# Reading an antibody interface on a bacterial T9SS sorting domain protein

The target is a bacterial T9SS type A sorting domain-containing protein, or possibly one domain of it: NDKESRLSVYPSFVDHEVNIKGIPQTDSPTKIYIFNSSGEVLYIKEVYDNKQITVDCSGFNAGVYFVKVVSGNISMSERFIKK

The starting binder is an antibody Fv, with heavy (HC) and light (LC) variable domains: VH: EVQLVESGGGLVQPGGSLRLSCAASGFPFDLPGMNWVRQAPGKGLEWVGEIQNWLVDYTTHYAESVKGRFTISRDDSKNSLYLQMNSLKTEDTAVYYCARIFKPPEGERGKFDHSSPWGQGTTVTVSS VL: DIVMTQTPLSLSVTPGQPASISCKSSQSLLRDDGIIGLNWVLQKPGQSPQRLIYEVSNRDSGVPDRFSGSGSGTDFTLKISRVEAEDVGVYYCMQTRSNVTFGQGTKLEIK

In silico complex, binder last:
Amino acid sequence: NDKESRLSVYPSFVDHEVNIKGIPQTDSPTKIYIFNSSGEVLYIKEVYDNKQITVDCSGFNAGVYFVKVVSGNISMSERFIKK
Amino acid sequence: EVQLVESGGGLVQPGGSLRLSCAASGFPFDLPGMNWVRQAPGKGLEWVGEIQNWLVDYTTHYAESVKGRFTISRDDSKNSLYLQMNSLKTEDTAVYYCARIFKPPEGERGKFDHSSPWGQGTTVTVSS
Amino acid sequence: DIVMTQTPLSLSVTPGQPASISCKSSQSLLRDDGIIGLNWVLQKPGQSPQRLIYEVSNRDSGVPDRFSGSGSGTDFTLKISRVEAEDVGVYYCMQTRSNVTFGQGTKLEIK
């Protein structure tokens, strides 16, 4: 079995857009959540075949945000800082 | 129609235990954080604690007055919130409310339900 | 914990007259994400609490425009421009900056 894929979220300090790469490719749809430290969700998207997406964060307040990607039994997490 | 309905209140002796339930309907239950708030007879509102969503591993926070004695849990598959109360004291006598205390993120305000519903309450009486 | 102090604790108001309730927090309610976590809650006699105003000045749906909230930093005010009989109850300020804490409540009665 290969090593677990890793989620890449960049840049670490986001001005307008955050890029999410390394999205797992499974037979199940993949849900992508962006949320703050209290779990308040700012973005949800369901994707099927995308290995990466770009999210417009222009409307996000400055602060720390978390990305969680769920596909079938696979769950991955990373974080970024919105300027 | 958004509803929160508490149950499980009753009379219990000091030192006893009681489990309260809150059944939720009319909104996606698995994303909002959920809260318990209580009100002693003739007194003001006192926050008991919160449980956050699965995205942050159901992190809980408690008021100092109940820490170590009360446990909040949730079952998102049953749209249910729970309060396990142990080592009850007479000062725990109160009406207990289940509540969604919403903290909207500014950037996505138009996409999220801003409502902050409260249940009708369930009464817990702790006396000998 | 952030302490919320309300004044006055009791108000008796002639119908049609204005009312004003002050709430002072022991710390700034401004979050790092720019949200100011100050809310107003009303508990009418025999009823469960109900939020009126969120984030200082935003009225919840169904709340009459005679209710207005204002303030910044640590000092906040709820105003009722013309008190009506259905406005009786206990008003609480509630902070959501960190954990949740309430003011002591202000009982509004009709004179």

Numbering is sequential along each chain. The site centres on the target's Asn36–Val41 loop and nearby strands carrying Tyr33, Phe35, Leu42, Tyr43, Lys68 and Val70. All structures and binding outcomes here are computed from models, not measured. Each step is compared with the current lead, initially the starting design.

## Step 1: HC V56H

HC Val56, in CDR-H2, rests against target Phe35, Ser38 and Gly39. How does V56H compare with the current lead?

It is predicted to perform far worse and is dropped. No reliable bound arrangement emerges, perhaps because a polar ring cannot fit where the compact valine sits.

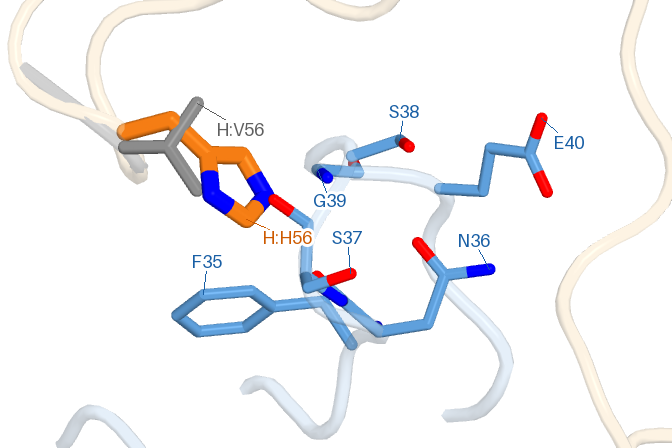
HC V56H near target Phe35, Ser38 and Gly39, with the old side chain gray, the new one orange and target residues blue. Here and below, any dashes link polar atoms that lie close in one sampled model; a bond that most other predictions lack is treated as absent in the text.

## Step 2: HC V56Y and LC D33Y

Tyrosine replaces both HC Val56, against target Phe35, and CDR-L1's LC Asp33, which grazes target Asn61. Will the target be bound less tightly?

Yes, far less tightly in the prediction, so neither substitution stays. The binder cannot be placed with confidence. Crowding at HC position 56 is plausible, though either tyrosine could be responsible.

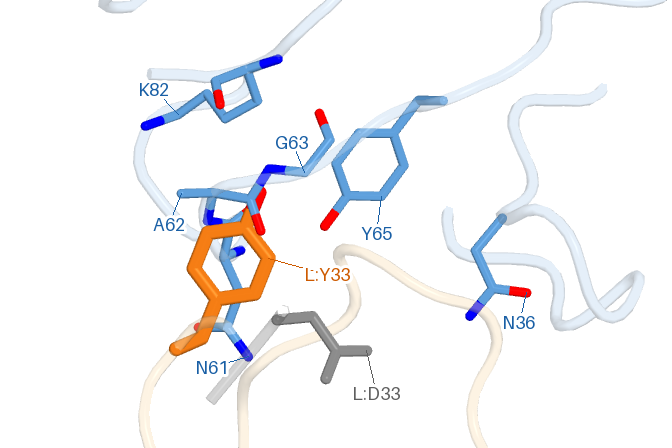
LC D33Y near target Asn36, Asn61 and Tyr65.

## Step 3: HC V56L

Leucine keeps the hydrocarbon character that HC Val56 presents to target Phe35 and the adjoining loop. Does V56L make a better binder?

No, the model predicts a far worse one, and valine remains. The bound geometry is uncertain, but hydrophobicity alone seems insufficient: this spot probably needs valine's short, beta-branched shape.

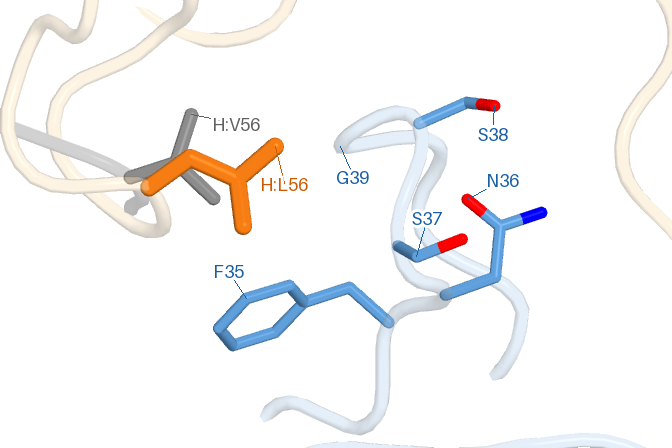
HC V56L beside target Phe35, Ser38 and Gly39.

## Step 4: HC L55W and LC I35P

HC Leu55, in CDR-H2, lies against target Tyr33, Phe35 and Lys68, while LC Ile35, in CDR-L1, has no lasting target contact. Is a colleague justified in thinking this pair weakens binding?

Yes, predicted binding falls sharply, and both are discarded. No dependable complex forms in the model. Tryptophan may be too bulky, or proline may distort CDR-L1.

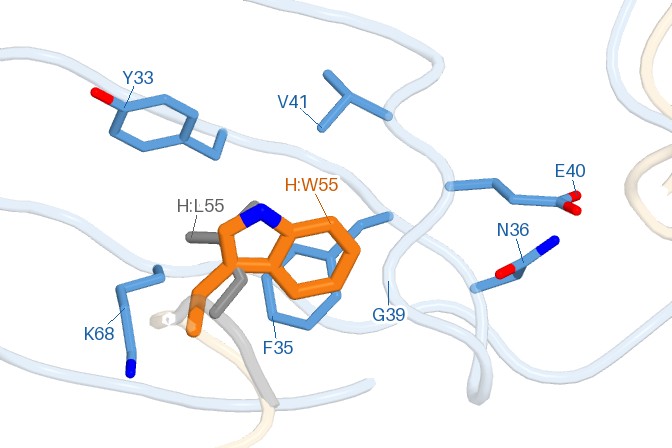
HC L55W with target Tyr33, Phe35 and Lys68.

## Step 5: HC Q52K and HC E106I

HC Gln52, in CDR-H2, touches target Ser38, and HC Glu106, in CDR-H3, brushes target Asn61. Do these substitutions improve recognition?

Yes, predicted recognition improves, and this variant becomes the current lead. HC Lys52 hydrogen-bonds to the backbone of target Ser38, while HC Ile106 has no consistent partner in this model.

Elsewhere, HC Leu31 meets target Ile44, HC Pro105 meets target Val41, and HC Glu108 forms a salt bridge with target Lys45. HC Asn53 and Phe112 lose their packing against target Gly39 and Val41, respectively. The interface appears to resettle, and neither substitution can be credited alone.

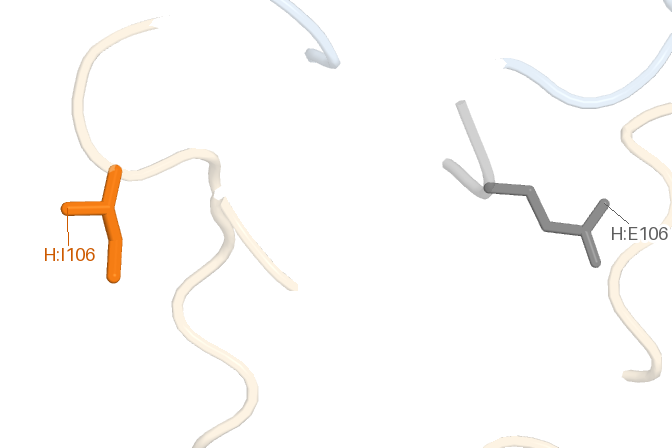
HC E106I, with no target residue close enough to draw.

## Step 6: HC P32A

HC Pro32, in CDR-H1, makes no persistent contact with the target. What is the verdict on P32A?

It is predicted to be beneficial and is kept. Alanine makes no persistent contact either, and HC Leu31 loses its contact with target Ile44. The contacts do not explain the gain, though removing proline may relax the loop.

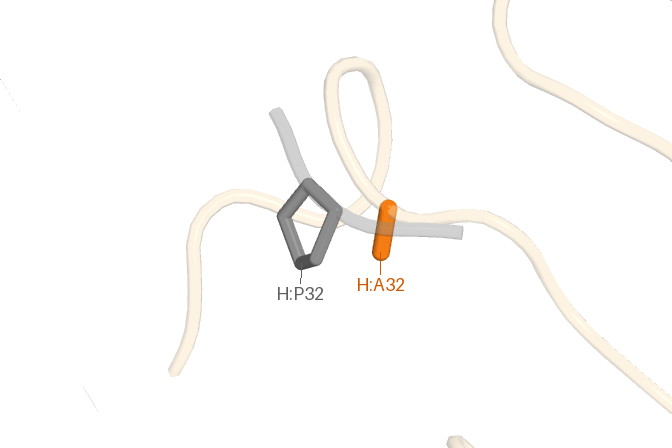
HC P32A, with no target residue within drawing range.

## Step 7: HC V56P and HC P105N

HC Val56 contacts target Phe35, Ser38 and Gly39, while CDR-H3's HC Pro105 leans on target Val41. How does this pair fare against the current lead?

It is expected to fall far short and is set aside. HC Pro56 retains only target Gly39. HC Asn105 gains a backbone-to-backbone hydrogen bond with target Val41, and HC Asp57 a salt bridge with target Lys68. These polar gains may not repay the lost packing on target Phe35 and Ser38, although the substitutions' effects are not separated.

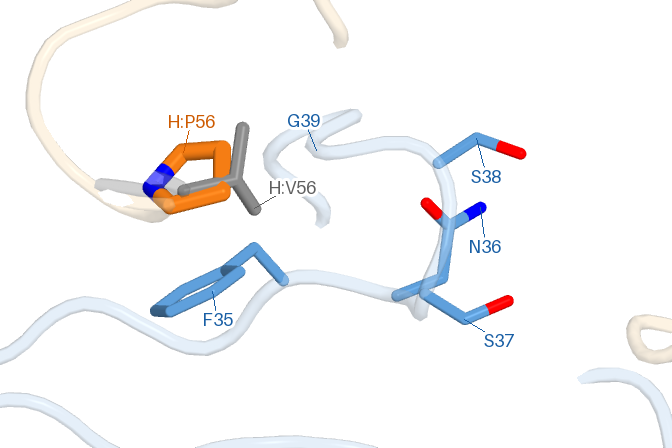
HC V56P beside the target stretch from Phe35 to Gly39.

## Step 8: HC N53K

HC Asn53, in CDR-H2, hydrogen-bonds to the backbone of target Gly39. Will the target be held less tightly after N53K?

Yes, computed binding is much weaker, so asparagine stays. The model finds no convincing placement. A long, charged lysine probably cannot reproduce the short amide's hydrogen-bond geometry.

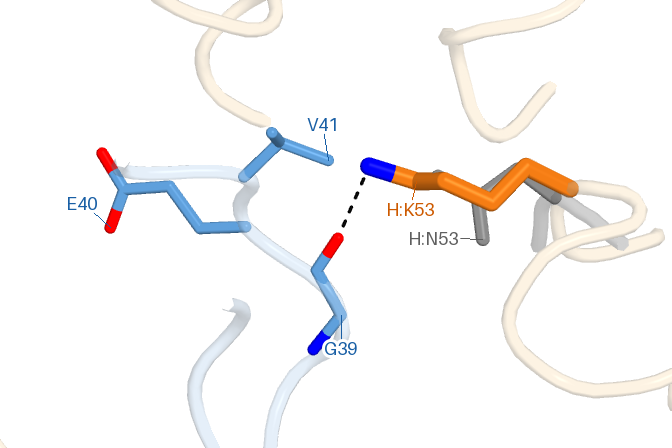
HC N53K near target Gly39, Glu40 and Val41.

## Step 9: HC N53L and HC F102P

Leucine replaces HC Asn53, the partner of target Gly39, and proline replaces CDR-H3's HC Phe102, which skims target Glu40. Does this make a better binder?

No, a far worse one is predicted, and neither is retained. The pose is unresolved. Leucine's side chain cannot hydrogen-bond, which fits a need for the amide, but proline may also contribute.

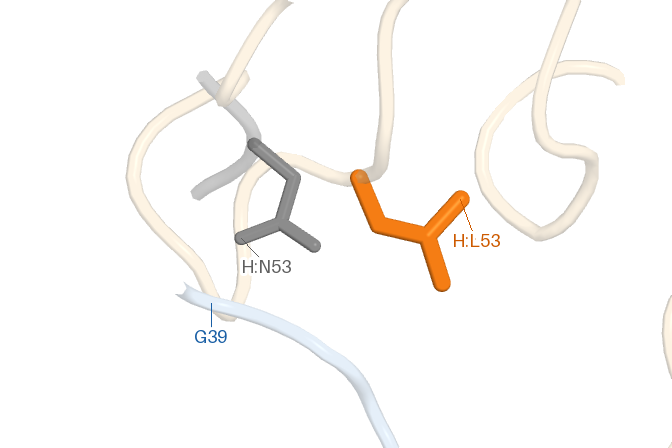
HC N53L beside target Gly39.

## Step 10: HC F102G and HC R109N

In CDR-H3, HC Phe102 only just reaches target Glu40, and HC Arg109 has no regular target partner. Would you agree with a colleague who expects this variant to bind more poorly?

No, it is predicted to bind more strongly and becomes the current lead. HC Gly102 still only skims target Glu40, and HC Asn109 remains unengaged. Their contacts offer no explanation, though a change in loop shape is possible.

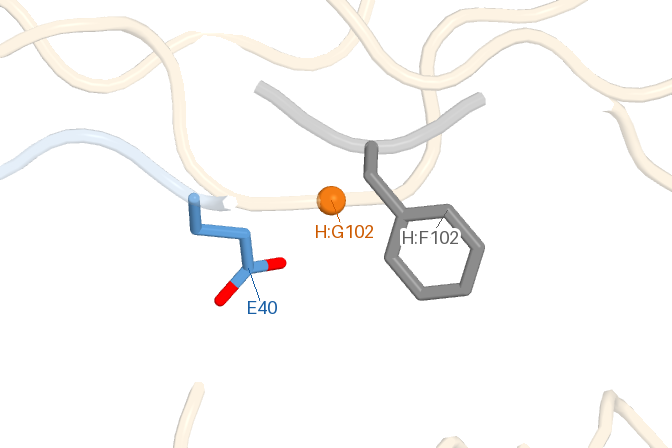
HC F102G near target Glu40.

## Step 11: HC I106V and LC D33N

In the current lead, HC Ile106 rests on target Leu42 and Tyr43. LC Asp33 hydrogen-bonds to target Asn36 but sits near the similarly negative target Glu40. Does this pair improve recognition?

No, predicted recognition is about the same, and the lead stands. HC Val106 contacts target Val41 and Leu42, while LC Asn33 and Ile35 contact target Asn61. HC Leu31 gains target Tyr33 and HC Trp54 gains target Lys68, but HC Lys103 loses its backbone hydrogen bond to target Glu40. New packing and reduced repulsion may offset the lost hydrogen bonds.

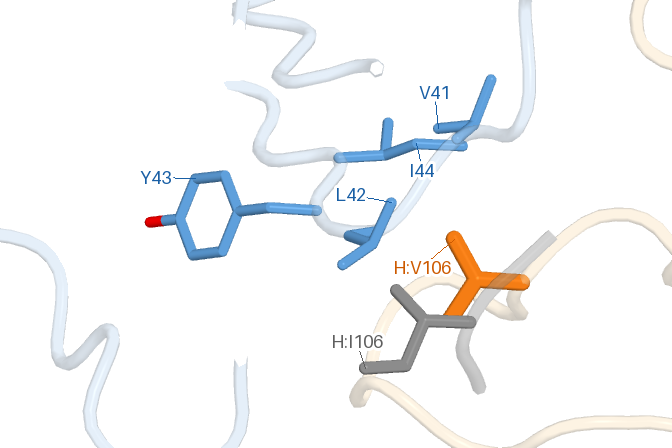
HC I106V with target Val41, Leu42, Tyr43 and Ile44.

## Step 12: HC W54L

HC Trp54, in CDR-H2, lies across target Tyr33 and Val70. What is the verdict on W54L?

It is predicted to be detrimental, so tryptophan stays. Leucine makes only glancing contact with target Lys68, probably because it is too small to cover the patch that the broad indole ring spans.

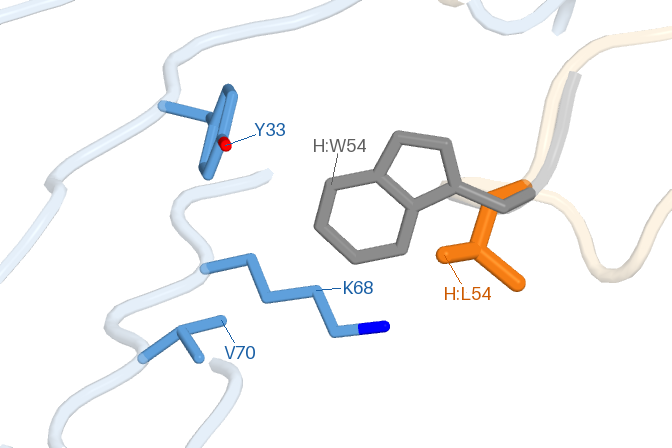
HC W54L with target Tyr33, Lys68 and Val70.

## Step 13: LC R31H

LC Arg31, in CDR-L1, forms a salt bridge with target Glu40. How does R31H measure up to the current lead?

It is predicted to roughly match it and is not adopted. Histidine holds no steady contact, and the hydrogen bonds from HC Lys103 to target Glu40 and LC Asp33 to target Asn36 disappear. HC Trp54 gains target Lys68. That packing may compensate, or the lost polar contacts may contribute little.

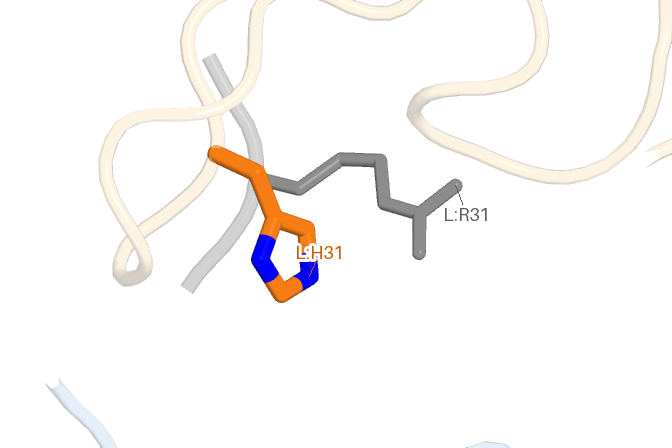
LC R31H, with no target residue near enough to show.

## Step 14: HC K103P and LC R31G

Both original residues engage target Glu40: CDR-H3's HC Lys103 through packing and a backbone hydrogen bond, LC Arg31 through its salt bridge. Will these substitutions loosen binding?

No, modelled binding is about equally tight, and the lead is unchanged. HC Pro103 keeps the packing without the hydrogen bond, LC Gly31 has no stable contact, and LC Asp33 loses its bond to target Asn36. Competition from water may make these polar contacts worth little.

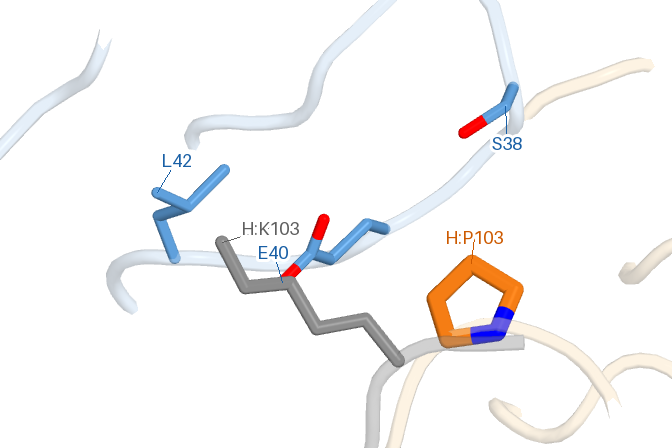
HC K103P near target Ser38, Glu40 and Leu42.

## Step 15: HC I106V

This substitution alone trims one carbon from HC Ile106, which sits against target Leu42 and Tyr43. Does it make a better binder?

No, the prediction is essentially unchanged, and isoleucine remains. Valine contacts target Val41 and Leu42 instead, suggesting that this hydrophobic stretch accommodates either side chain.

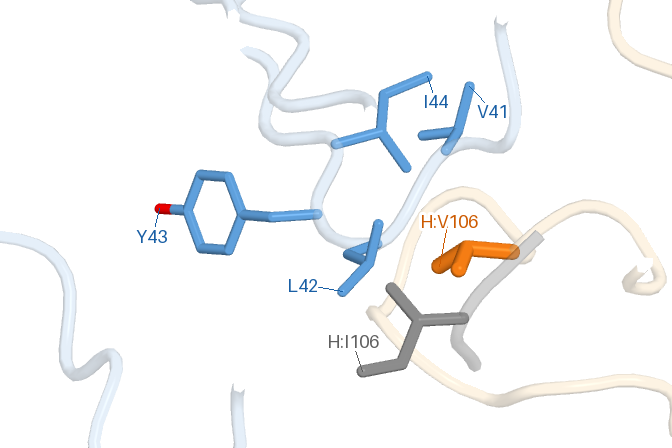
HC I106V beside the target stretch from Val41 to Ile44.

## Step 16: HC K52L and HC W54L

In the current lead, HC Lys52 only brushes target Ser38, while HC Trp54 covers target Tyr33 and Val70. Is it true, as a colleague suspects, that two leucines here bind more poorly?

Yes, predicted binding is weaker, and both are rejected. HC Leu52 settles against target Ser38, but HC Leu54 has no sustained contact. Since W54L alone is also unfavorable, losing the indole is the likely cause.

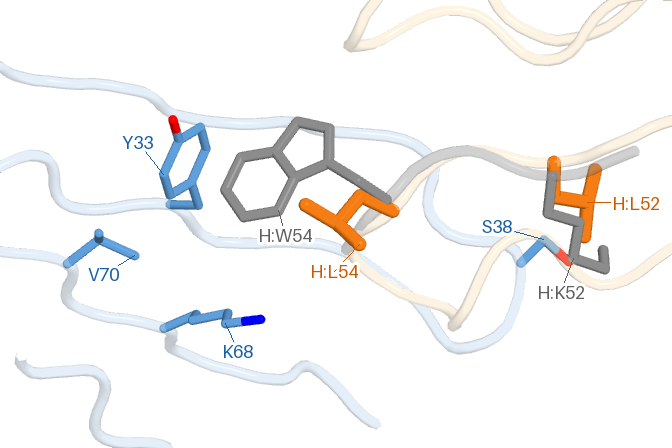
HC W54L and K52L with target Tyr33, Ser38, Lys68 and Val70.

## What this target wants from a binder

The best design overall comes from step 10 and carries HC P32A, Q52K, F102G, E106I and R109N. It is predicted to bind far better than the start.

Its sequence is: VH: EVQLVESGGGLVQPGGSLRLSCAASGFPFDLAGMNWVRQAPGKGLEWVGEIKNWLVDYTTHYAESVKGRFTISRDDSKNSLYLQMNSLKTEDTAVYYCARIGKPPIGENGKFDHSSPWGQGTTVTVSS VL: DIVMTQTPLSLSVTPGQPASISCKSSQSLLRDDGIIGLNWVLQKPGQSPQRLIYEVSNRDSGVPDRFSGSGSGTDFTLKISRVEAEDVGVYYCMQTRSNVTFGQGTKLEIK

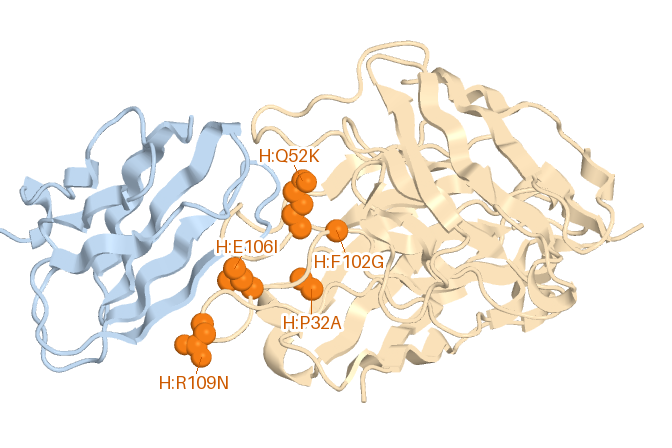
The whole final complex, with the target pale blue, the binder pale orange and side chains that differ from the start as orange spheres.

The predictions favor a closely fitted CDR-H2. HC Asn53 offers a short amide to the backbone of target Gly39, and HC Trp54 spreads a broad aromatic ring over target Tyr33 and Val70. HC Leu55 supplies a medium-sized hydrophobic group against target Tyr33, Phe35 and Lys68, although its replacement is tested only in a pair. HC Val56 provides a small, branched fit beside target Phe35, Ser38 and Gly39.

Around this core, the predictions are more tolerant. Isoleucine or valine serves at HC position 106, near target Leu42. The polar bonds from HC Lys103 and LC Arg31 to target Glu40, and from LC Asp33 to target Asn36, appear dispensable. Loop positions with little direct contact also deserve attention, since the models favor HC Ala32 and the combination of HC Gly102 and Asn109.

The predictions argue against adding bulk at HC position 56, giving up the amide at HC position 53, or trading the ring at HC position 54 for a smaller aliphatic side chain.